# Reworking a nanobody against a bacterial DUF4911 protein

The target was a DUF4911 domain-containing protein from bacteria, possibly just one domain of it. All structures and outcomes here were computed, with binding judged from predicted interfaces and never measured.

Target sequence: MPINETKIYHIKVIRNDISYLRWTIESYDGMAVVSTLDPKAALLEIKVAAGCENIFINLIRSLIQHEHIQIDLGCNIL

Starting nanobody: EVQLVESGGGTVQPGGSLRLSCEVSGTGYVTLNLGWDRQAPGKQRELVATIDTNGNTGYADSVKGRFAISRDKDKNTVYLEMNNLKPEDTAVYYCDVLRVILSTGRAEISWGQGTQVTVSS

This is the structural model for those sequences.
């Protein structure tokens, strides 16, 4: 069955965390593609492959809990 | 604010079963997923199981095939069915939520008070 439900997340982080977040997300083979939409606002677009949403969300949990990265997801919901 | 209230912990013999419940309440946020963590004495808290708003689940390798997470959207309740319990499952189990705070957009994790599970021979 083809995977065709890419889920797109827009996130903001502190600018100093952009490189670490990109590197970390991209280390998961085939999970997601990271694009920087606005480097001044530290706005990133994360295209998450179908079936990888739970892995991605649990990575967000780990970044918050263990790496103490501040993550703003409000633009996906508000 | 969010409140998470765990129940259902207790003492069982190896091979036994328990069902944990977590009532989730509060407003001002959107849920990304819910889960259960545990912390054994002298160890770091570990993620045990998660469930997202579409019902997709994830499990730690140490509990796969023995534990099942579920939710009841109508009652805002999350469950963890634990079967074939082993002494190494002894821990305080915490219900948790990854949420987006509506007033700030910030993603945060919140935990309940915890419920003790003891597996002893």
């Amino acid at each position: 069955m083809p995977i065709n439900e890419t889920k797109i997340y827009h996130i903001k982080v502190i600018r100093n965390d952009i490189s670490y977040l990109r590197w970390t997300i991209e280390s998961y083979d085939g999970m997601a593609v990271v694009s920087t939409l606005d480097p001044k606002a530290a706005l990133l677009e994360i295209k998450v492959a179908a079936g990888c949403e739970n892995i991605f969300i649990n990575l967000i949990r780990s970044l918050i809990q263990h790496e103490h990265i501040q993550i703003d997801l409000g633009c996906n919901i508000l | 604010e969010v409140q998470l209230v765990e129940s259902g912990g207790g003492t069982v013999q190896p091979g036994g079963s328990l069902r944990l419940s977590c009532e989730v309440s509060g407003t001002g946020y959107v849920t990304l997923n819910l889960g259960w963590d545990r912390q054994a004495p002298g160890k770091q808290r570990e993620l045990v199981a998660t469930i997202d708003t579409n019902g997709n689940t994830g499990y730690a390798d140490s509990v796969k095939g023995r534990f099942a997470i579920s939710r009841d959207k109508d009652k805002n309740t999350v469950y963890l069915e634990m079967n074939n319990l082993k002494p190494e499952d002894t821990a305080v189990y915490y219900c948790d939520v990854l949420r987006v705070i509506l007033s700030t957009g910030r993603a945060e994790i919140s935990w309940g008070q915890g419920t003790q599970v003891t597996v002893s021979s």

Residues are numbered sequentially along each chain, without an antibody numbering scheme.

The starting nanobody lay across a target helix and the loop beyond it. On the helix, the target's Arg61 formed a salt bridge with binder Asp96, took a hydrogen bond from Asn33 and rested against Leu98 and Ile109. Along the loop, the binder's CDR3 paired backbone to backbone, Gly105 with target Leu73 and Gly74, and Ala107 with target Ile71.

Each round mutated the best binder so far, the incumbent, and was compared with it.

## Round 1: positions 35, 56 and 102

Tryptophan in place of Gly35, with phenylalanine in place of both Asn56 and Leu102, brought a large predicted loss. The original residues had only grazed the target, at Arg61, Asn54 and Ile77 respectively. The variant had no reliable pose, so crowding by the new rings is only a guess.

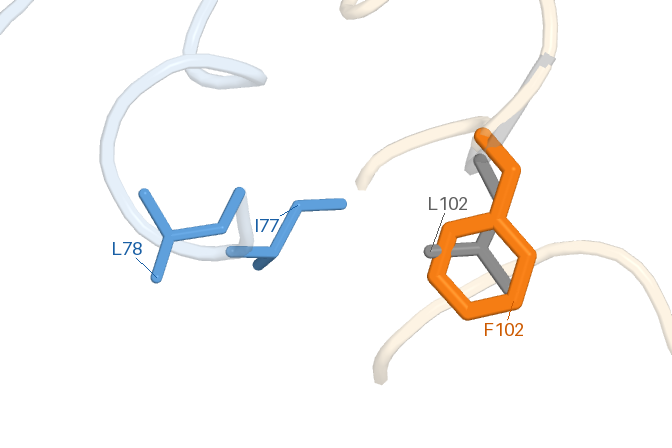
Phenylalanine in place of Leu102 near target Ile77 and Leu78, with the old side chain gray, the new one orange and target residues blue. These views use one predicted model apiece and draw its polar contacts as dashes; some don't hold up in repeat predictions, and the text doesn't count them.

## Round 2: positions 105 and 107

Arginine in place of Gly105 and methionine in place of Ala107 were computed to be favorable, and this became the incumbent. Both positions stayed paired with the target backbone, though the bond to Gly74 dropped out. Arg105 added packing against target Leu73 and Cys75, while Met107 still leaned on Ile71. Between them, binder Arg106 gained a salt bridge to target Asp72. The longer side chains may have seated this stretch of CDR3 more snugly.

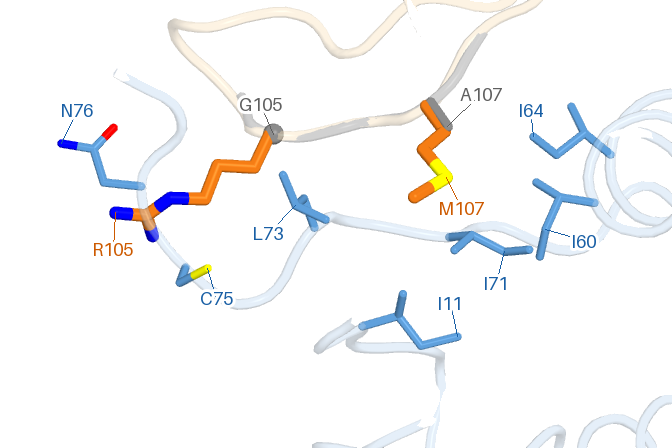
Arginine in place of Gly105 and methionine in place of Ala107, with target Ile71, Leu73 and Cys75.

## Round 3: positions 30 and 98

Isoleucine in place of Val30 and aspartate in place of Leu98 were computed to be strongly unfavorable. In the starting design, Val30 had touched target Ile77, and Leu98 lay against Arg61. No dependable pose emerged. Aspartate might seem a natural partner for arginine, but target isoleucines flank this spot, and burying a charge there could be costly.

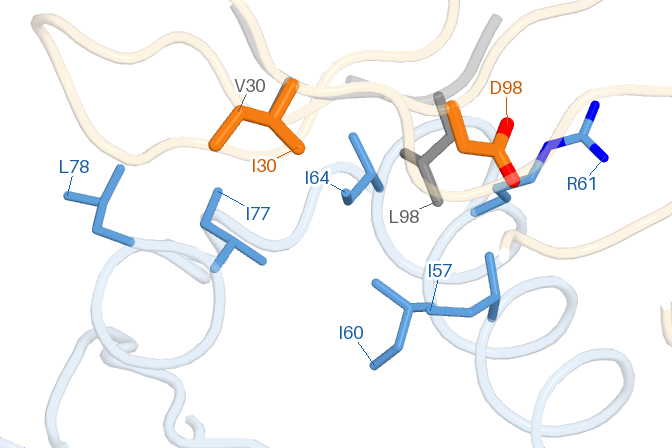
Aspartate in place of Leu98 and isoleucine in place of Val30, with target Ile57, Arg61, Ile64 and Ile77.

## Round 4: positions 33 and 106

A large predicted loss followed from glutamate in place of Asn33 and asparagine in place of Arg106. In CDR1, Glu33 formed a salt bridge with target Arg61 but gave up the hydrogen bond to Asn58. The short, neutral Asn106 lost the salt bridge to target Asp72 and the packing on Gln70. The new charge pair apparently could not cover those losses.

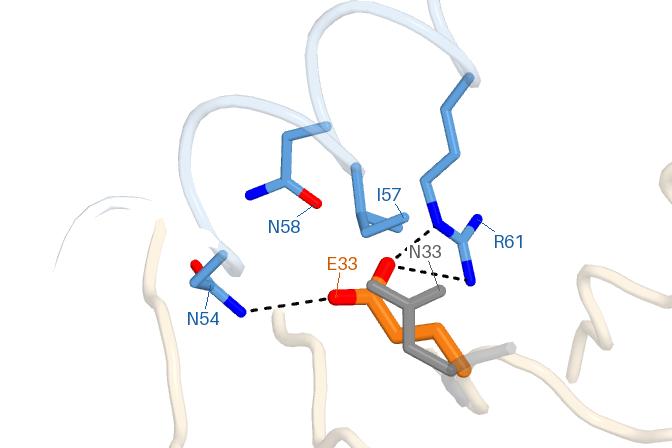
Glutamate in place of Asn33, with target Ile57, Asn58 and Arg61.

## Round 5: positions 104 and 106

With isoleucine in place of Thr104 and lysine in place of Arg106, the predicted loss was large. Thr104 had brushed target Asp72, whereas Ile104 made no lasting contact. Lys106 still lay against Asp72, but without the salt bridge or the Gln70 packing. Positive charge alone may be insufficient here, since lysine lacks arginine's broad, flat hydrogen-bonding tip.

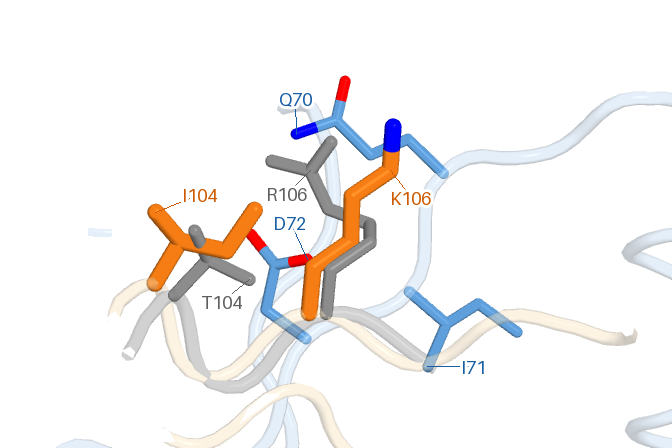
Lysine in place of Arg106 and isoleucine in place of Thr104, with target Gln70, Ile71 and Asp72.

## Round 6: positions 96 and 98

Glutamate in place of Asp96 and valine in place of Leu98 were computed to be unfavorable. Both kept their predecessors' contacts with target Arg61, including the salt bridge from position 96. Arg61 gained a salt bridge to binder Asp37 and lost its hydrogen bond to Asn33. These contacts do not clearly explain the result.

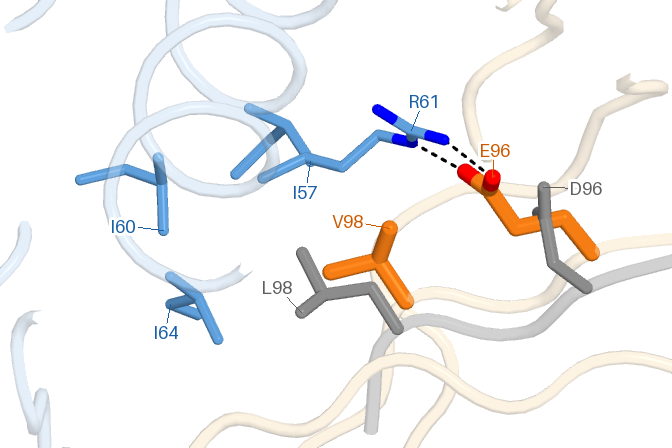
Valine in place of Leu98 and glutamate in place of Asp96, with target Ile57, Ile60, Arg61 and Ile64.

## Round 7: positions 107 and 109

Isoleucine in place of Met107 and asparagine in place of Ile109 left predicted binding about level, so the incumbent stayed. Ile107 kept the backbone bond and extended its packing from target Ile71 to Ile60, Ile64 and Leu73. The polar Asn109 left target Arg61 and Ile64 for Gln65. Better hydrophobic coverage at one position may have offset poorer coverage at the other.

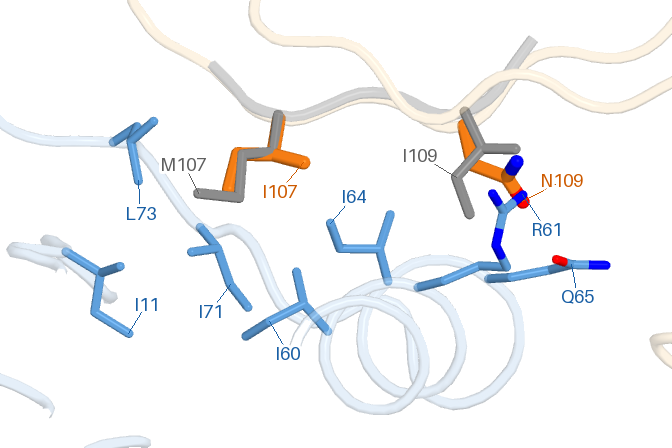
Isoleucine in place of Met107 and asparagine in place of Ile109, with target Ile60, Ile64, Gln65 and Ile71.

## Round 8: positions 50, 96 and 100

Tryptophan in place of both Thr50 and Val100, plus tyrosine in place of Asp96, produced a large predicted loss. The originals had supplied a hydrogen bond to target Asn58, packing on Leu73 and a salt bridge to Arg61, respectively. The variant could not be placed with confidence, perhaps because so much bulk entered an already close interface.

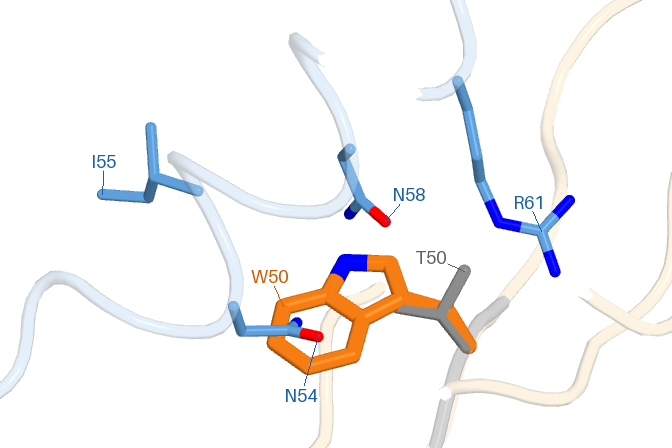
Tryptophan in place of Thr50, laid onto the earlier design's pose, with target Asn54, Asn58 and Arg61.

## Round 9: positions 106 and 107

Glutamine in place of Arg106 and tyrosine in place of Met107 were computed to be highly unfavorable. Tyr107 kept the backbone bond and spread over target Ile11, Ile60, Ile71, Asp72 and Leu73. Gln106, however, only skimmed the loop and lost the Asp72 salt bridge. That loss is a plausible cause, though the ring may also have fitted poorly.

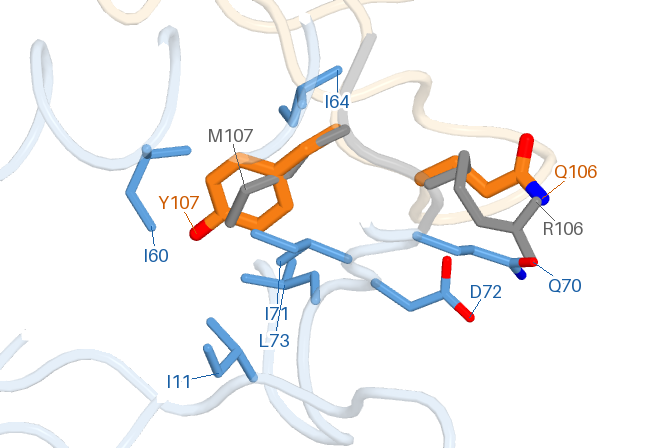
Tyrosine in place of Met107 and glutamine in place of Arg106, with target Ile11, Ile60, Ile71 and Asp72.

## Round 10: positions 33 and 102

Serine in place of Asn33 and arginine in place of Leu102 gave a predicted gain and a new incumbent. Ser33 dropped the contacts with target Ile57 and Asn58 but held Arg61 through side-chain and backbone hydrogen bonds. Arg102 stayed peripheral, just reaching target Leu78. Binder Asn56 gained a backbone hydrogen bond to target Asn54, and Met107 reached Leu73, suggesting that the interface had resettled.

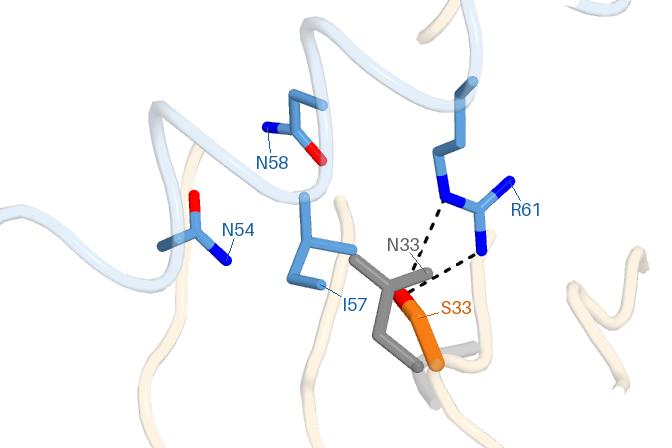
Serine in place of Asn33, with target Asn54, Ile57, Asn58 and Arg61.

## Round 11: positions 58 and 105

Asparagine in place of Gly58 and glycine in place of Arg105 led to a predicted loss. In the incumbent, Arg105 hydrogen-bonded to the target backbone at Leu73, Gly74 and Asn76 and packed on Leu73 and Leu78. Glycine kept only the backbone pairing with Leu73. The new CDR2 asparagine made little contact, and nearby binder Thr50 and Asn56 lost their bonds to target Asn54 as Thr57 gained one. Either change could have mattered.

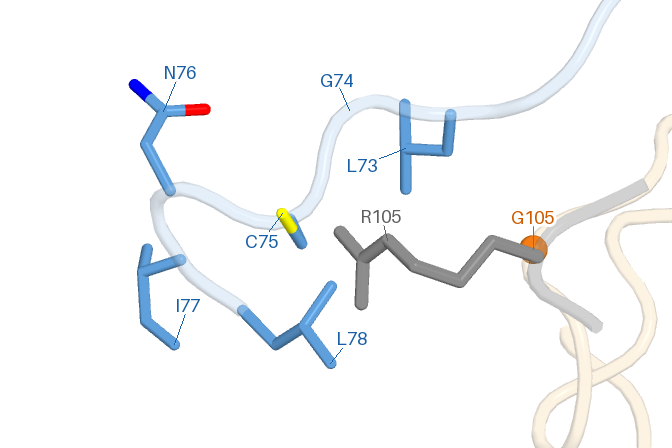
Glycine in place of Arg105, with target Leu73, Gly74, Asn76 and Leu78.

## Round 12: positions 57, 98 and 106

Serine in place of Thr57, tyrosine in place of Leu98 and asparagine in place of Arg106 came with a steep predicted loss. Thr57 had hardly met target Asn54, while Leu98 and Arg106 had engaged Arg61 and Asp72. No trustworthy pose resulted. Removing Arg106 had accompanied large losses before, so this says little about tyrosine itself.

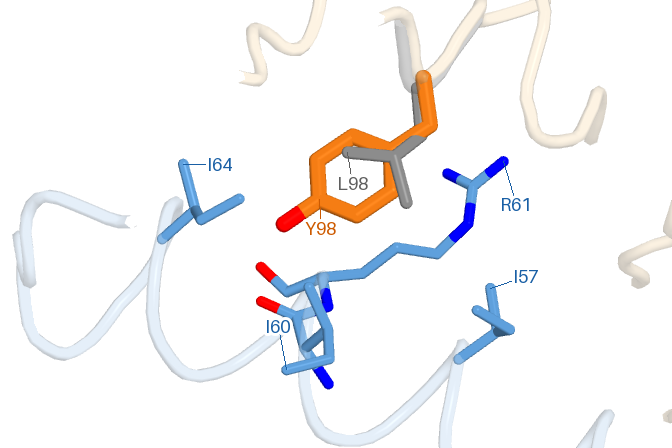
Tyrosine in place of Leu98, laid onto the earlier design's pose, with target Ile57, Ile60, Arg61 and Ile64.

## Round 13: positions 33 and 106

Glycine in place of Ser33 and tyrosine in place of Arg106 were computed to be very unfavorable. The pose was too uncertain to read, but the pair removed both the hydroxyl that bonded to target Arg61 and the charge that matched Asp72, possibly weakening both ends of the site.

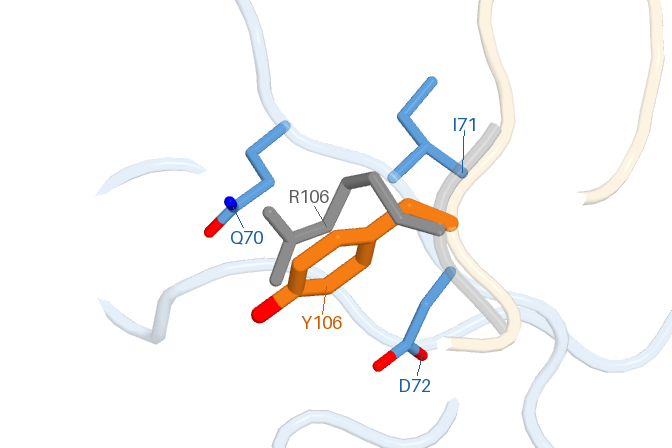
Tyrosine in place of Arg106, with target Gln70, Ile71 and Asp72.

## Round 14: positions 105 and 107

Glycine in place of Arg105 and alanine in place of Met107, undoing round 2, meant a predicted loss. Backbone pairing survived, but Arg105's side-chain bonds vanished and neither position packed on target Leu73 any longer. Binder Val30 and Val100 also lost touch with target Leu78. The side chains seemed to add a grip that the backbone alone could not supply.

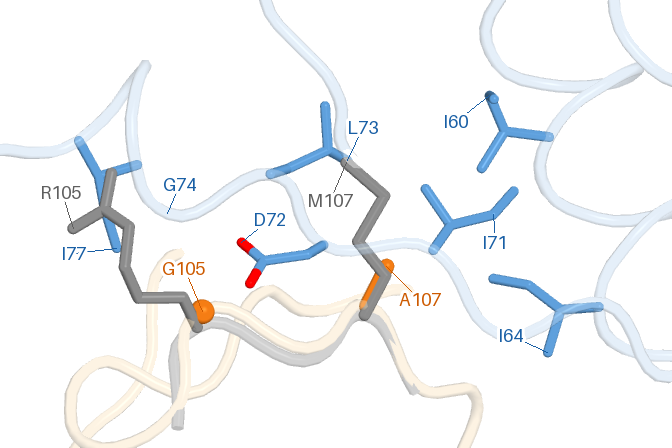
Glycine in place of Arg105 and alanine in place of Met107, with target Ile71, Leu73 and Gly74.

## Round 15: positions 58 and 98

Glutamate in place of Gly58 and phenylalanine in place of Leu98 made no clear predicted difference, and neither was kept. Glu58 settled against target Asn54. Where leucine had packed only on Arg61, Phe98 also covered target Ile57, Ile60 and Ile64. Arg61 gained a salt bridge to binder Asp37 but lost its bonds to Ser33, and binder Thr50 let go of Asn54. These changes may have cancelled out.

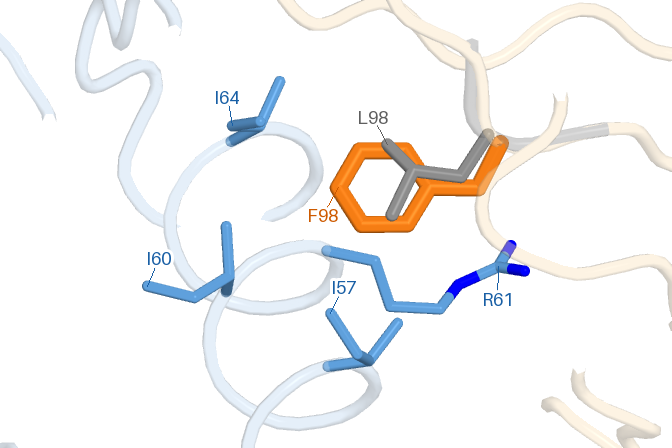
Phenylalanine in place of Leu98, with target Ile57, Ile60, Arg61 and Ile64.

## Round 16: positions 102 and 105

Leucine in place of Arg102 and glycine in place of Arg105 were computed to be unfavorable. Position 102 remained marginal, now beside target Ile77. Gly105 again kept just its backbone bond to Leu73, and binder Val30 and Val100 left Leu78. Every variant that removed Arg105 had declined, pointing to that side chain, although it was never changed alone.

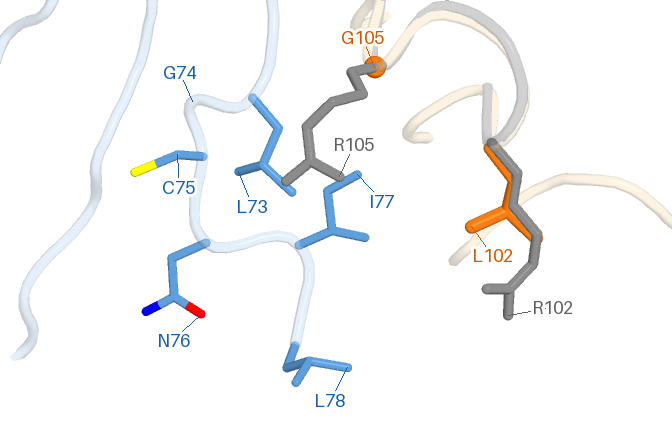
Glycine in place of Arg105 and leucine in place of Arg102, with target Leu73, Gly74, Ile77 and Leu78.

## Round 17: positions 50, 96 and 98

Serine in place of both Thr50 and Asp96, with phenylalanine in place of Leu98, yielded a predicted gain and took over as incumbent. Phe98 again covered target Ile57, Ile60, Arg61 and Ile64. Ser50 kept only the hydrogen bond to Asn58. Ser96 hydrogen-bonded to Arg61, whose salt bridge passed to framework Asp37 as Ser33 disengaged. Binder Arg45 and Ile109 gained contacts with target Gln65. The smaller serines may have let Arg61 settle beside the ring, but no mutation can be credited separately.

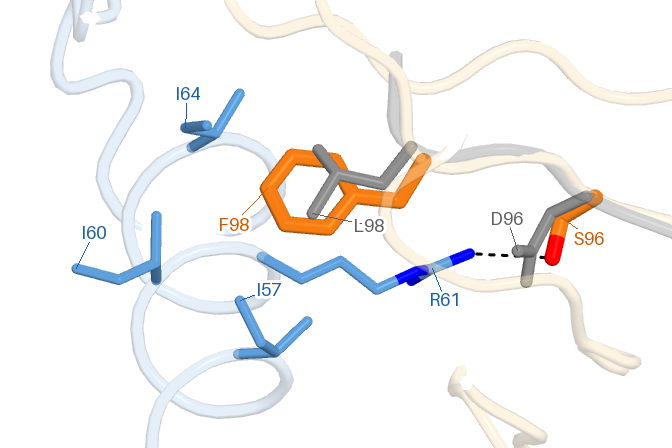
Phenylalanine in place of Leu98 and serine in place of Asp96, with target Ile57, Ile60, Arg61 and Ile64.

## The resulting design

The round 17 design was the best overall, with a confidently modelled interface and a large predicted gain over the start. It carried Arg105 and Met107 from round 2, Ser33 and Arg102 from round 10, and Ser50, Ser96 and Phe98 from round 17.

Final nanobody: EVQLVESGGGTVQPGGSLRLSCEVSGTGYVTLSLGWDRQAPGKQRELVASIDTNGNTGYADSVKGRFAISRDKDKNTVYLEMNNLKPEDTAVYYCSVFRVIRSTRRMEISWGQGTQVTVSS

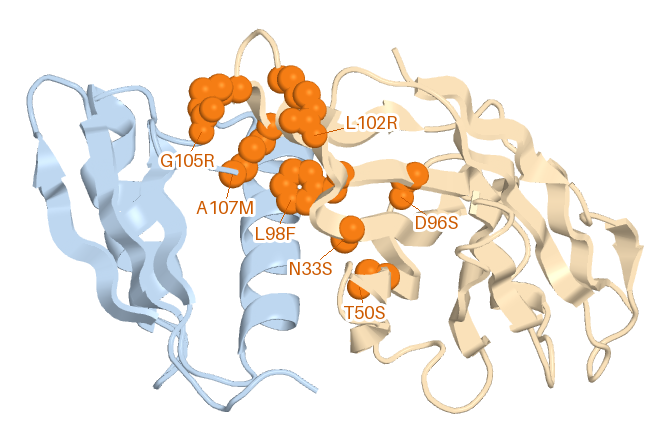
The final complex, with the target pale blue, the binder pale orange and side chains that differ from the start as orange spheres.

## What this target wants

Along the target's loop, the predictions favor CDR3 backbone pairing with Ile71 and Leu73, reinforced by side chains: arginine at binder position 105 for the exposed backbone, arginine at 106 for Asp72, and a hydrophobic residue such as methionine at 107.

On the helix, they favor phenylalanine at binder position 98 over the target's isoleucines, when accompanied by serines at 50 and 96, and a hydrophobic residue at 109. Target Arg61 had an acidic partner in every incumbent, though that partner could be binder Asp37 instead of Asp96.

They argue against adding several bulky aromatics at once, stripping position 105 to glycine and, more tentatively, putting a charge at 98. Above all, they favor keeping Arg106: although it was never mutated alone, every variant without it suffered a large predicted loss.